# Designing an antibody against a YbaB/EbfC protein

Our target was a nucleoid-associated protein of the YbaB/EbfC family, from Chloroflexota. The site spanned helices and neighbouring loops, mixing hydrophobic side chains with polar and positively charged ones.

The target sequence: MNPKNLKNVFQMRNQMKQIQKKLKQTTVTQNNKSDTISVTVDGTFKIKEIKLNIENPDSKLIKNLENDLTETINKAIEKSQKNANAQLGSISNLLGM

The starting antibody Fv: VH: QVQLVQSGAEVKKPGASVKVSCKASGYIYVFPFIHWVRQAPGQGLEWMGWILLYLVGTNFAQIFQGRVTLTRDTSISTAYMDLNRLKSDDTAVYYCARAVFDVDDDSSGAMDVWGAGTTVTVSS VL: DIQMTQSPSSLSASVGDRVTITCQASQDIVFALNWYQQQPGKAPKLLIYDASNLHTGVPSRFSGSGSGTDFTFTISSLQPEDIGTYYCQQYFSGTTFGGGTKLEIK

The two are predicted to dock like this:
Amino acid sequence: MNPKNLKNVFQMRNQMKQIQKKLKQTTVTQNNKSDTISVTVDGTFKIKEIKLNIENPDSKLIKNLENDLTETINKAIEKSQKNANAQLGSISNLLGM
Amino acid sequence: QVQLVQSGAEVKKPGASVKVSCKASGYIYVFPFIHWVRQAPGQGLEWMGWILLYLVGTNFAQIFQGRVTLTRDTSISTAYMDLNRLKSDDTAVYYCARAVFDVDDDSSGAMDVWGAGTTVTVSS
Amino acid sequence: DIQMTQSPSSLSASVGDRVTITCQASQDIVFALNWYQQQPGKAPKLLIYDASNLHTGVPSRFSGSGSGTDFTFTISSLQPEDIGTYYCQQYFSGTTFGGGTKLEIK
């Protein structure tokens, strides 16, 4: 990302479009503790893929699956936020503001 | 279905500080800018600044630099506005408002979702 | 800073009237201008974005026009529910609101 001296919102819009495109092309993957759930999200927090790997289901695992999936999705989104900020730094600085 | 829920009314003495919260709910996979706009009694709208809710970035109106701090907690999708060294003319309704930027949409850049406002009264 | 001069500061009109409000920017802002309505006791709401585009759900009697420094907001046939204060807002460089126009129904 190459910062420029932005003089107006239209130059800022172009830079923001480039940032969004980059974030859509990056992904992170989060697994739950037992590796039975894998969630992949992109840098704009869109869920790209959910994989379930359940070999020997028991009633306790199935009963709690909804909660475990919810937690894994939330952790995947949090991981995506941290990754984007580590790569981009301050957006204000990138936009020359 | 995006909603902005603001914290309740505050009464403060001159010299104190106030912290107003703005919790976002609903659709969140675009880049929301959270703007802060205040309105003194009988007066117009005054822009204070913006913060990115999920990425690092802030910008402030020049007259508020040094007095306003914008922060956020991404885990609960909440933005905060801290205003210090309060004076009686800081008595106002403080709004948060969202603007988004999405490459897949005609971006308006406009404040299309507003909170209900938080009344801050500064009196001796 | 870009100054926004909004006119008139107040006006009174009858149901069915055509209402016109103007904003003038201190410099060329191309089309980076929005219009908001604030009804009494409520938060502002977006009506028009980028000078002329109607926001979703806004009645077609509302319109906007202009570019550069001179912008116009029009209500083609005033309705009782249109009472409130109207604001322009530039976002070309930073963000500045106009002073507002208080609209009353006779």
């Amino acid at each position: 990302m190459n910062p420029k001296n932005l003089k107006n919102v239209f130059q800022m819009r172009n830079q923001m479009k480039q940032i969004q495109k980059k974030l859509k092309q990056t992904t992170v993957t989060q697994n739950n503790k037992s590796d039975t759930i894998s969630v992949t999200v992109d840098g704009t927090f869109k869920i790209k893929e959910i994989k379930l790997n359940i070999e020997n289901p028991d009633s306790k695992l199935i009963k709690n699956l909804e909660n475990d999936l919810t937690e894994t999705i939330n952790k995947a989104i949090e991981k995506s936020q941290k990754n984007a900020n580590a790569q981009l730094g301050s957006i204000s600085n990138l936009l020359g503001m | 279905q995006v909603q902005l829920v603001q914290s309740g009314a505050e009464v403060k003495k001159p010299g104190a500080s106030v912290k107003v919260s703005c919790k976002a709910s609903g659709y969140i996979y675009v880049f929301p800018f959270i703007h802060w706009v205040r309105q003194a009694p009988g007066q117009g709208l005054e822009w204070m600044g913006w913060i990115l809710l999920y990425l690092v970035g802030t910008n402030f109106a020049q007259i508020f630099q040094g007095r306003v701090t914008l922060t956020r907690d991404t885990s609960i999708s909440t933005a905060y506005m801290d205003l210090n060294r309060l004076k009686s003319d800081d008595t106002a309704v403080y709004y948060c408002a969202r603007a988004v930027f999405d490459v897949d949409d005609d971006s308006s850049g406009a404040m299309d979702v507003w909170g209900a406002g938080t009344t801050v009264t500064v009196s001796s | 800073d870009i100054q926004m001069t909004q006119s008139p500061s107040s006006l009174s009109a009858s149901v069915g009237d055509r209402v016109t409000i103007t904003c003038q920017a201190s410099q060329d802002i191309v089309f980076a201008l929005n219009w908001y309505q604030q009804q009494p006791g409520k938060a502002p709401k977006l009506l028009i974005y980028d000078a002329s585009n109607l926001h979703t759900g806004v009645p077609s009697r509302f319109s906007g026009s202009g570019s550069g420094t001179d912008f116009t907001f029009t209500i083609s046939s005033l309705q009782p529910e249109d009472i409130g204060t109207y604001y322009c807002q530039q976002y070309f460089s930073g963000t500045t609101f106009g002073g507002g126009t208080k609209l009353e129904i006779k």

Numbering ran sequentially along each chain, and I'll call antibody residues heavy or light. Every structure, and every verdict on binding, came from computation rather than measurement.

## 1. Heavy F31T and D104W

Let's begin with heavy F31, which lay against target M16, I19, Q20 and L23, and heavy D104, salt-bridged to target K24. Replacing them with threonine and tryptophan was predicted to destabilize the complex.

The pose shifted. Heavy T31 reached only target M16 and I19, while heavy W104 leaned on target K24 and K46. Reduced hydrophobic coverage, lost charge pairing or both could have been responsible.

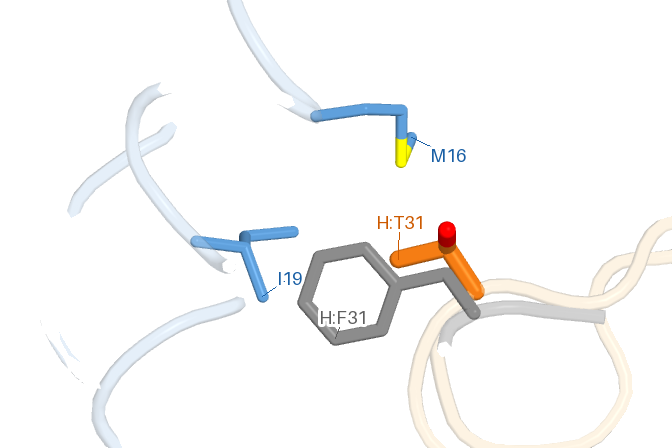
Heavy F31T near target M16 and I19, with the old binder laid onto the new pose (old side chain gray, new orange, target blue). Each close-up shows one of several predicted models, with close polar atoms joined by dashes; the text goes by what most predictions agree on, which may be fewer bonds.

## 2. Heavy D104E and light S93D

Here the acid paired with target K24 grew longer, and light S93, which grazed target K7, became acidic. This mutant underperformed in silico.

Heavy E104 kept the salt bridge, and light D93 found no lasting partner. The contacts offered little explanation.

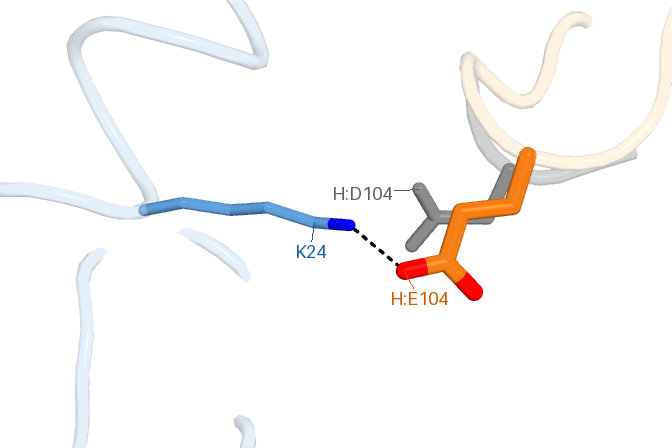
Heavy D104E beside target K24.

## 3. Heavy L55V, V56L and S108Q

Heavy L55 touched target I91. Heavy V56 rested on target N85 and S90, its backbone hydrogen-bonding to N85 and I91, while the backbone of heavy S108 bonded to target R13. The mutant was predicted to bind more weakly.

Heavy Q108 added a hydrogen bond to target K17, and heavy V55 moved to target N85 and L88. But heavy L56 lost its backbone bonds, and heavy T58 released target S92, suggesting that CDR-H2 had slipped.

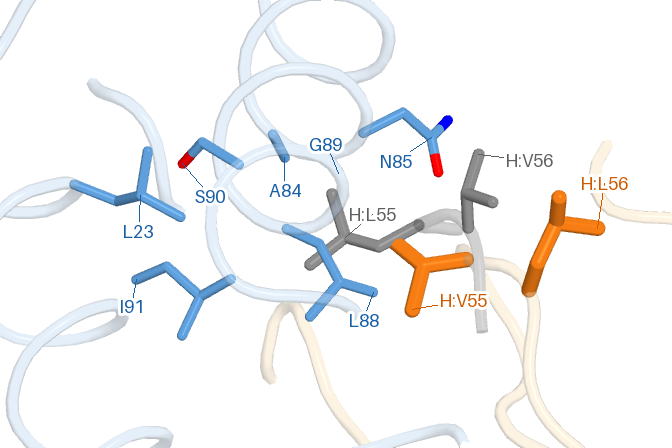
Heavy V56L and L55V among target N85, L88, S90 and I91.

## 4. Heavy L55K and S107G

Lysine replaced the leucine against target I91, and glycine replaced a serine that brushed target R13. The pair was predicted to be severely damaging.

No reliable pose emerged. A charge in hydrophobic surroundings may have been costly, and glycine may have loosened CDR-H3.

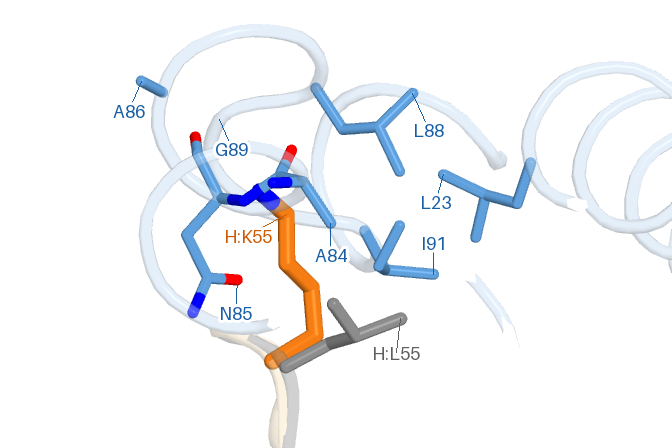
Heavy L55K laid onto the earlier pose, near target A84, L88 and I91.

## 5. Heavy G57K and light I29W

Heavy G57 skimmed target S90, I91 and S92, and light I29 just reached target F10. Enlarging both was expected to reduce affinity sharply.

The antibody could not be placed with confidence. Perhaps these positions lacked room, since even residues making little contact can shape a loop.

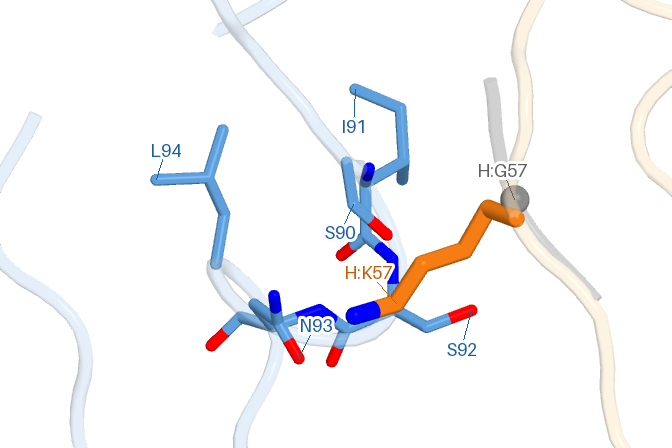
Heavy G57K laid onto the earlier pose, beside target S90, I91 and S92.

## 6. Light A32G and D50S

Now consider light A32, which sat against target F10, and light D50, salt-bridged to target R13. Trimming both was predicted to destabilize the complex.

Neither replacement kept steady contact with the target. The likely cost was a lost methyl group beside the ring, a lost countercharge for the arginine, or both.

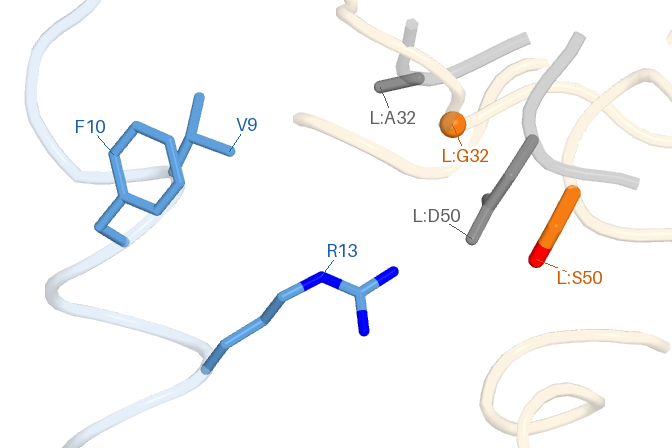
Light A32G and D50S with target V9, F10 and R13.

## 7. Heavy F31Y, L52P and L55F

Heavy F31 covered the target helix from M16 to L23, while heavy L52 and L55 both met target I91. In silico, this mutant underperformed by a wide margin.

Without a dependable pose, I can only suggest causes: a buried hydroxyl, a backbone distorted by proline, or a crowded phenyl ring.

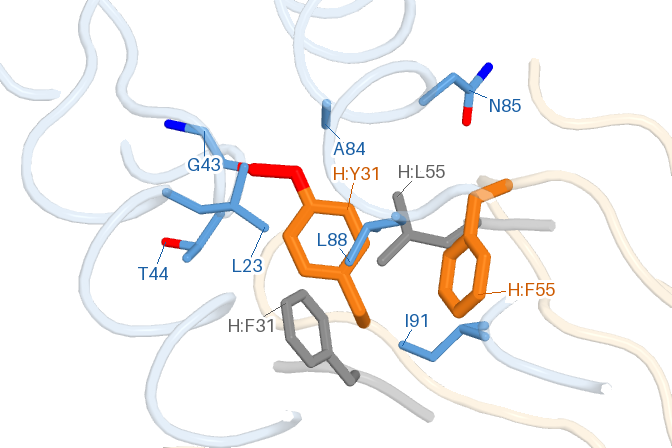
Heavy F31Y and L55F with target L23, T44, L88 and I91.

## 8. Heavy Y29F and A110V, light F31Y

Heavy Y29 hovered at the edge of target T44, F45 and K46, heavy A110 had no regular target partner, and light F31 lay on target F10. These substitutions were predicted to be advantageous, and the mutant became the working design.

Heavy F29 now met target Q20, light Y31 stayed on target F10, and heavy V110 remained off the interface. Shedding a hydroxyl may have helped heavy F29 settle, though no substitution was tested alone.

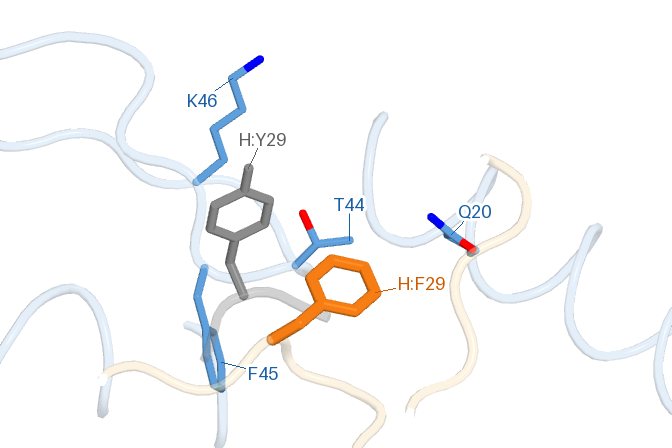
Heavy Y29F with target Q20, T44, F45 and K46.

## 9. Heavy V56P and S108Y, light Y91L

In the working design, heavy V56 still held target N85, S90 and I91, heavy S108 only brushed target R13, and light Y91 touched target V9. Changing all three was expected to reduce affinity.

Heavy Y108 engaged target R13 and K17, and light L91 kept target V9. Heavy P56 retained the backbone bond to target I91 but lost that to N85. Proline's rigidity and missing amide hydrogen may have suited this loop poorly.

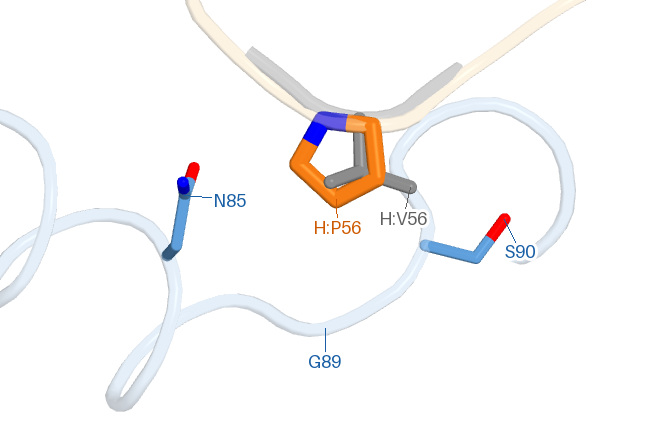
Heavy V56P beside target N85, G89 and S90.

## 10. Heavy V56P and S108Y

What about just the heavy substitutions, at the valine bonded to target N85 and I91 and the serine near target R13? The prediction was weaker binding than for the working design.

Heavy P56 touched target L88 but made no backbone bonds, and heavy Y108 had no persistent contact. So the predicted loss did not require light Y91L.

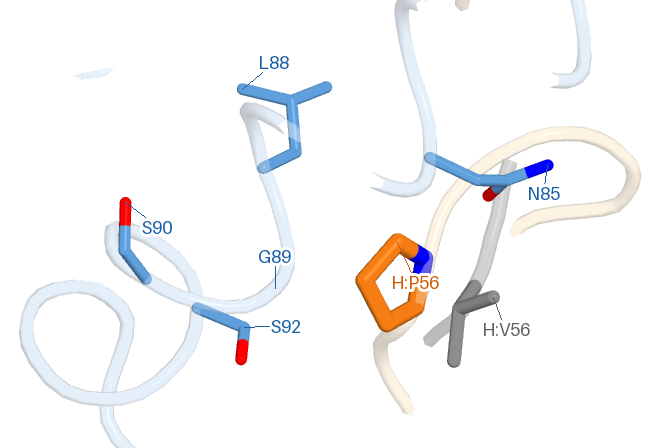
Heavy V56P with target N85, L88 and S90.

## 11. Heavy V56P and light Y91L

This pairing changed the same valine, along target N85, S90 and I91, and the tyrosine on target V9. It was predicted to be damaging.

Heavy P56 scarcely reached target N85, and light L91 only skimmed target V9 and R13. Lost CDR-H2 backbone bonding was again a plausible cause.

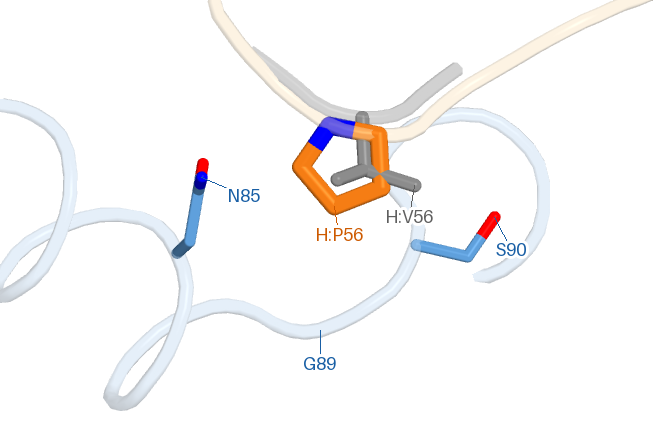
Heavy V56P near target N85, G89 and S90.

## 12. Heavy S108Y and light V30F

Aromatic rings replaced heavy S108, at the fringe of target R13, and light V30, against target F10. The mutant underperformed the working design in silico.

Heavy Y108 lay against target V9 and R13, and light F30 kept target F10, while heavy V56 lost its packing with target N85. These contacts did not clearly explain the result.

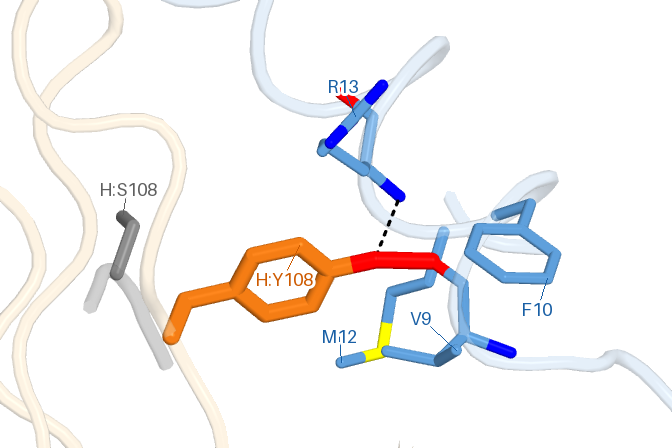
Heavy S108Y with target V9, F10, M12 and R13.

## 13. Heavy V56P, light V30F and Y91L

Heavy V56 bonded to target N85 and I91, while light V30 and Y91 met target F10 and V9, respectively. Together, their replacements were predicted to destabilize the complex.

Light F30 stayed on target F10, light L91 made only glancing contact, and heavy P56 touched target N85 without backbone bonds. Every mutant carrying this proline had lost the bond to N85, making it a suspect, although it was never isolated.

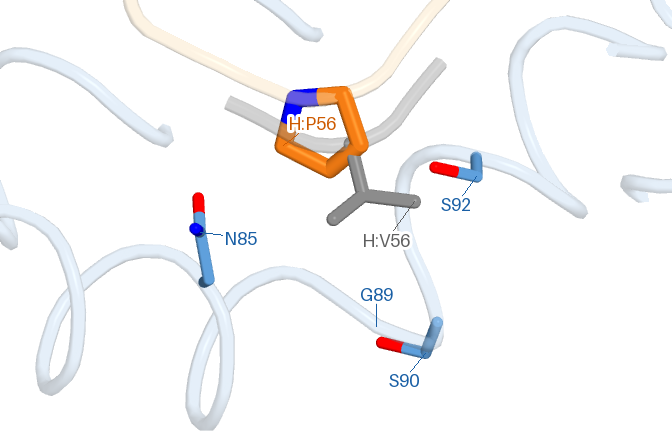
Heavy V56P with target N85, G89, S90 and S92.

## 14. Heavy P32L and light Y91L

Leucines replaced heavy P32, which had no consistent target contact, and light Y91, which rested on target V9. This mutant was predicted to bind more tightly and became the working design.

Heavy L32 stayed off the target, and light L91 merely grazed target V9 and R13. However, heavy F29 gained target K46, and heavy V30 gained target L23 and a backbone bond with T44, though heavy V56 lost packing against target N85. Removing proline may have let CDR-H1 fit more closely, but light Y91L could also have contributed.

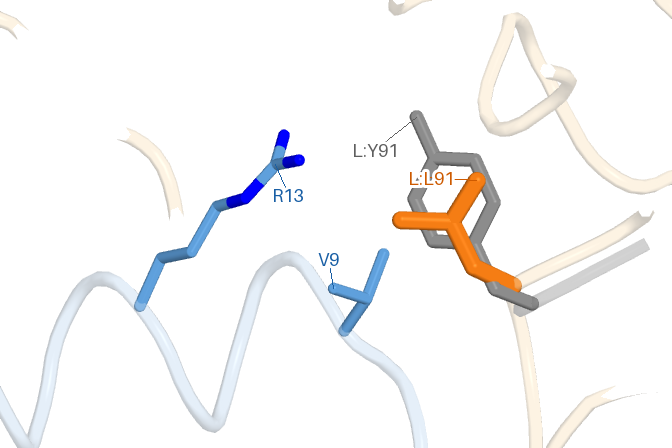
Light Y91L beside target V9 and R13.

## 15. Heavy F101G, light D50Y and L91F

Heavy F101 stretched across target R13, M16 and K17. Light D50 paired with that same arginine, and light L91 lay just within reach of it and target V9. These substitutions were expected to reduce affinity greatly.

The pose was too uncertain to read. Taking away both the ring and the acid around target R13 probably undermined this patch.

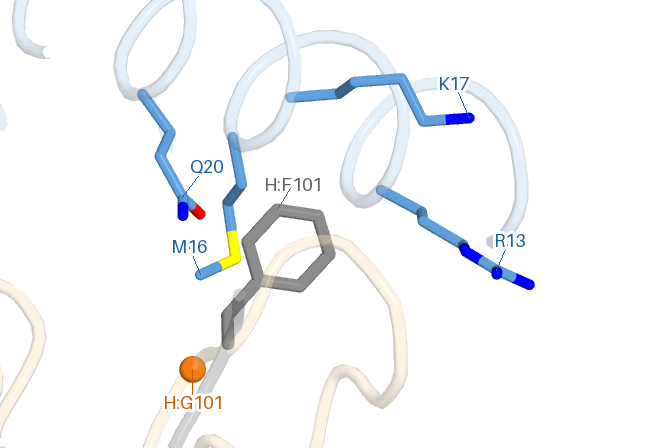
Heavy F101G with target R13, M16, K17 and Q20.

## 16. Heavy D102H and light F92T

Heavy D102 hydrogen-bonded to target Q20 and formed a salt bridge with K46. Light F92 nestled against target N8 and F10, bonding backbone to backbone with V9. The mutant was predicted to bind more weakly.

Heavy H102 hardly reached target Q20, and light T92 only brushed target L6 and V9. Losing the charge pair, the aromatic packing or the hydrogen bonds could each have mattered.

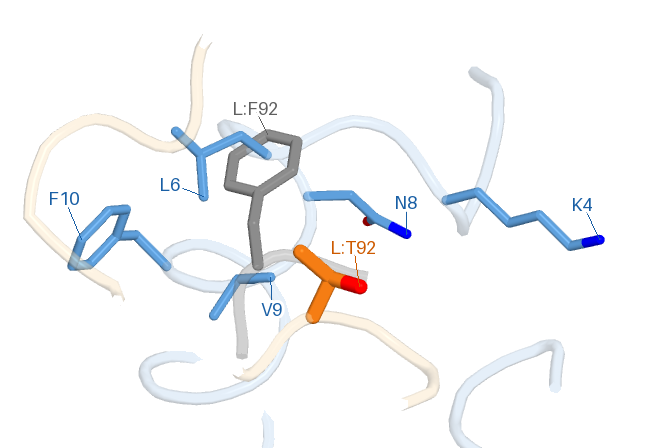
Light F92T with target L6, N8, V9 and F10.

## What this target wanted

The best design was mutant 14, carrying heavy Y29F, P32L and A110V with light F31Y and Y91L. It far outperformed the start in silico, and its interface was modelled with confidence.

Its sequence: VH: QVQLVQSGAEVKKPGASVKVSCKASGYIFVFLFIHWVRQAPGQGLEWMGWILLYLVGTNFAQIFQGRVTLTRDTSISTAYMDLNRLKSDDTAVYYCARAVFDVDDDSSGVMDVWGAGTTVTVSS VL: DIQMTQSPSSLSASVGDRVTITCQASQDIVYALNWYQQQPGKAPKLLIYDASNLHTGVPSRFSGSGSGTDFTFTISSLQPEDIGTYYCQQLFSGTTFGGGTKLEIK

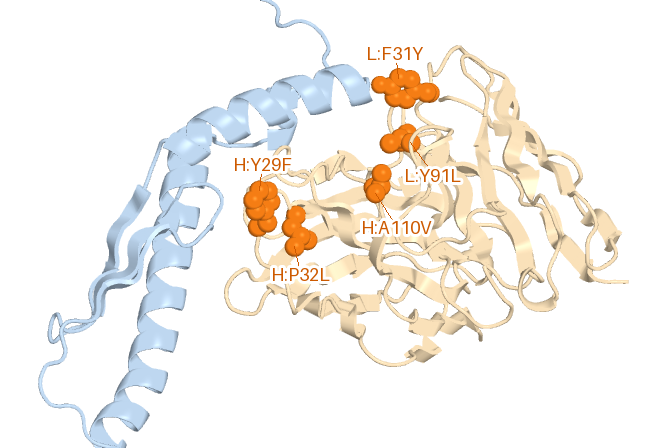
The whole final complex, with the target pale blue, the binder pale orange and side chains that differ from the start as orange spheres.

So what should you take away? The predictions favored aromatic rings at heavy 31 and 101, along the target helix from R13 to L23, and aliphatic side chains at heavy 52 and 55, against target I91. They favored valine at heavy 56, with its backbone bonded to target N85 and I91, and a CDR-H1 lying close to target T44 through K46. Around target F10, they favored compact light V30 and A32 beside aromatic light Y31 and F92.

The preferred designs also met positive charges with aspartates: light D50 for target R13, heavy D102 for target K46 and heavy D104 for target K24.

Because substitutions always came in groups, the warnings remained tentative. Still, the predictions argued against shrinking the aromatic anchors, removing those acids, adding bulk at heavy 108, or putting proline or lysine into the contacting stretch of CDR-H2.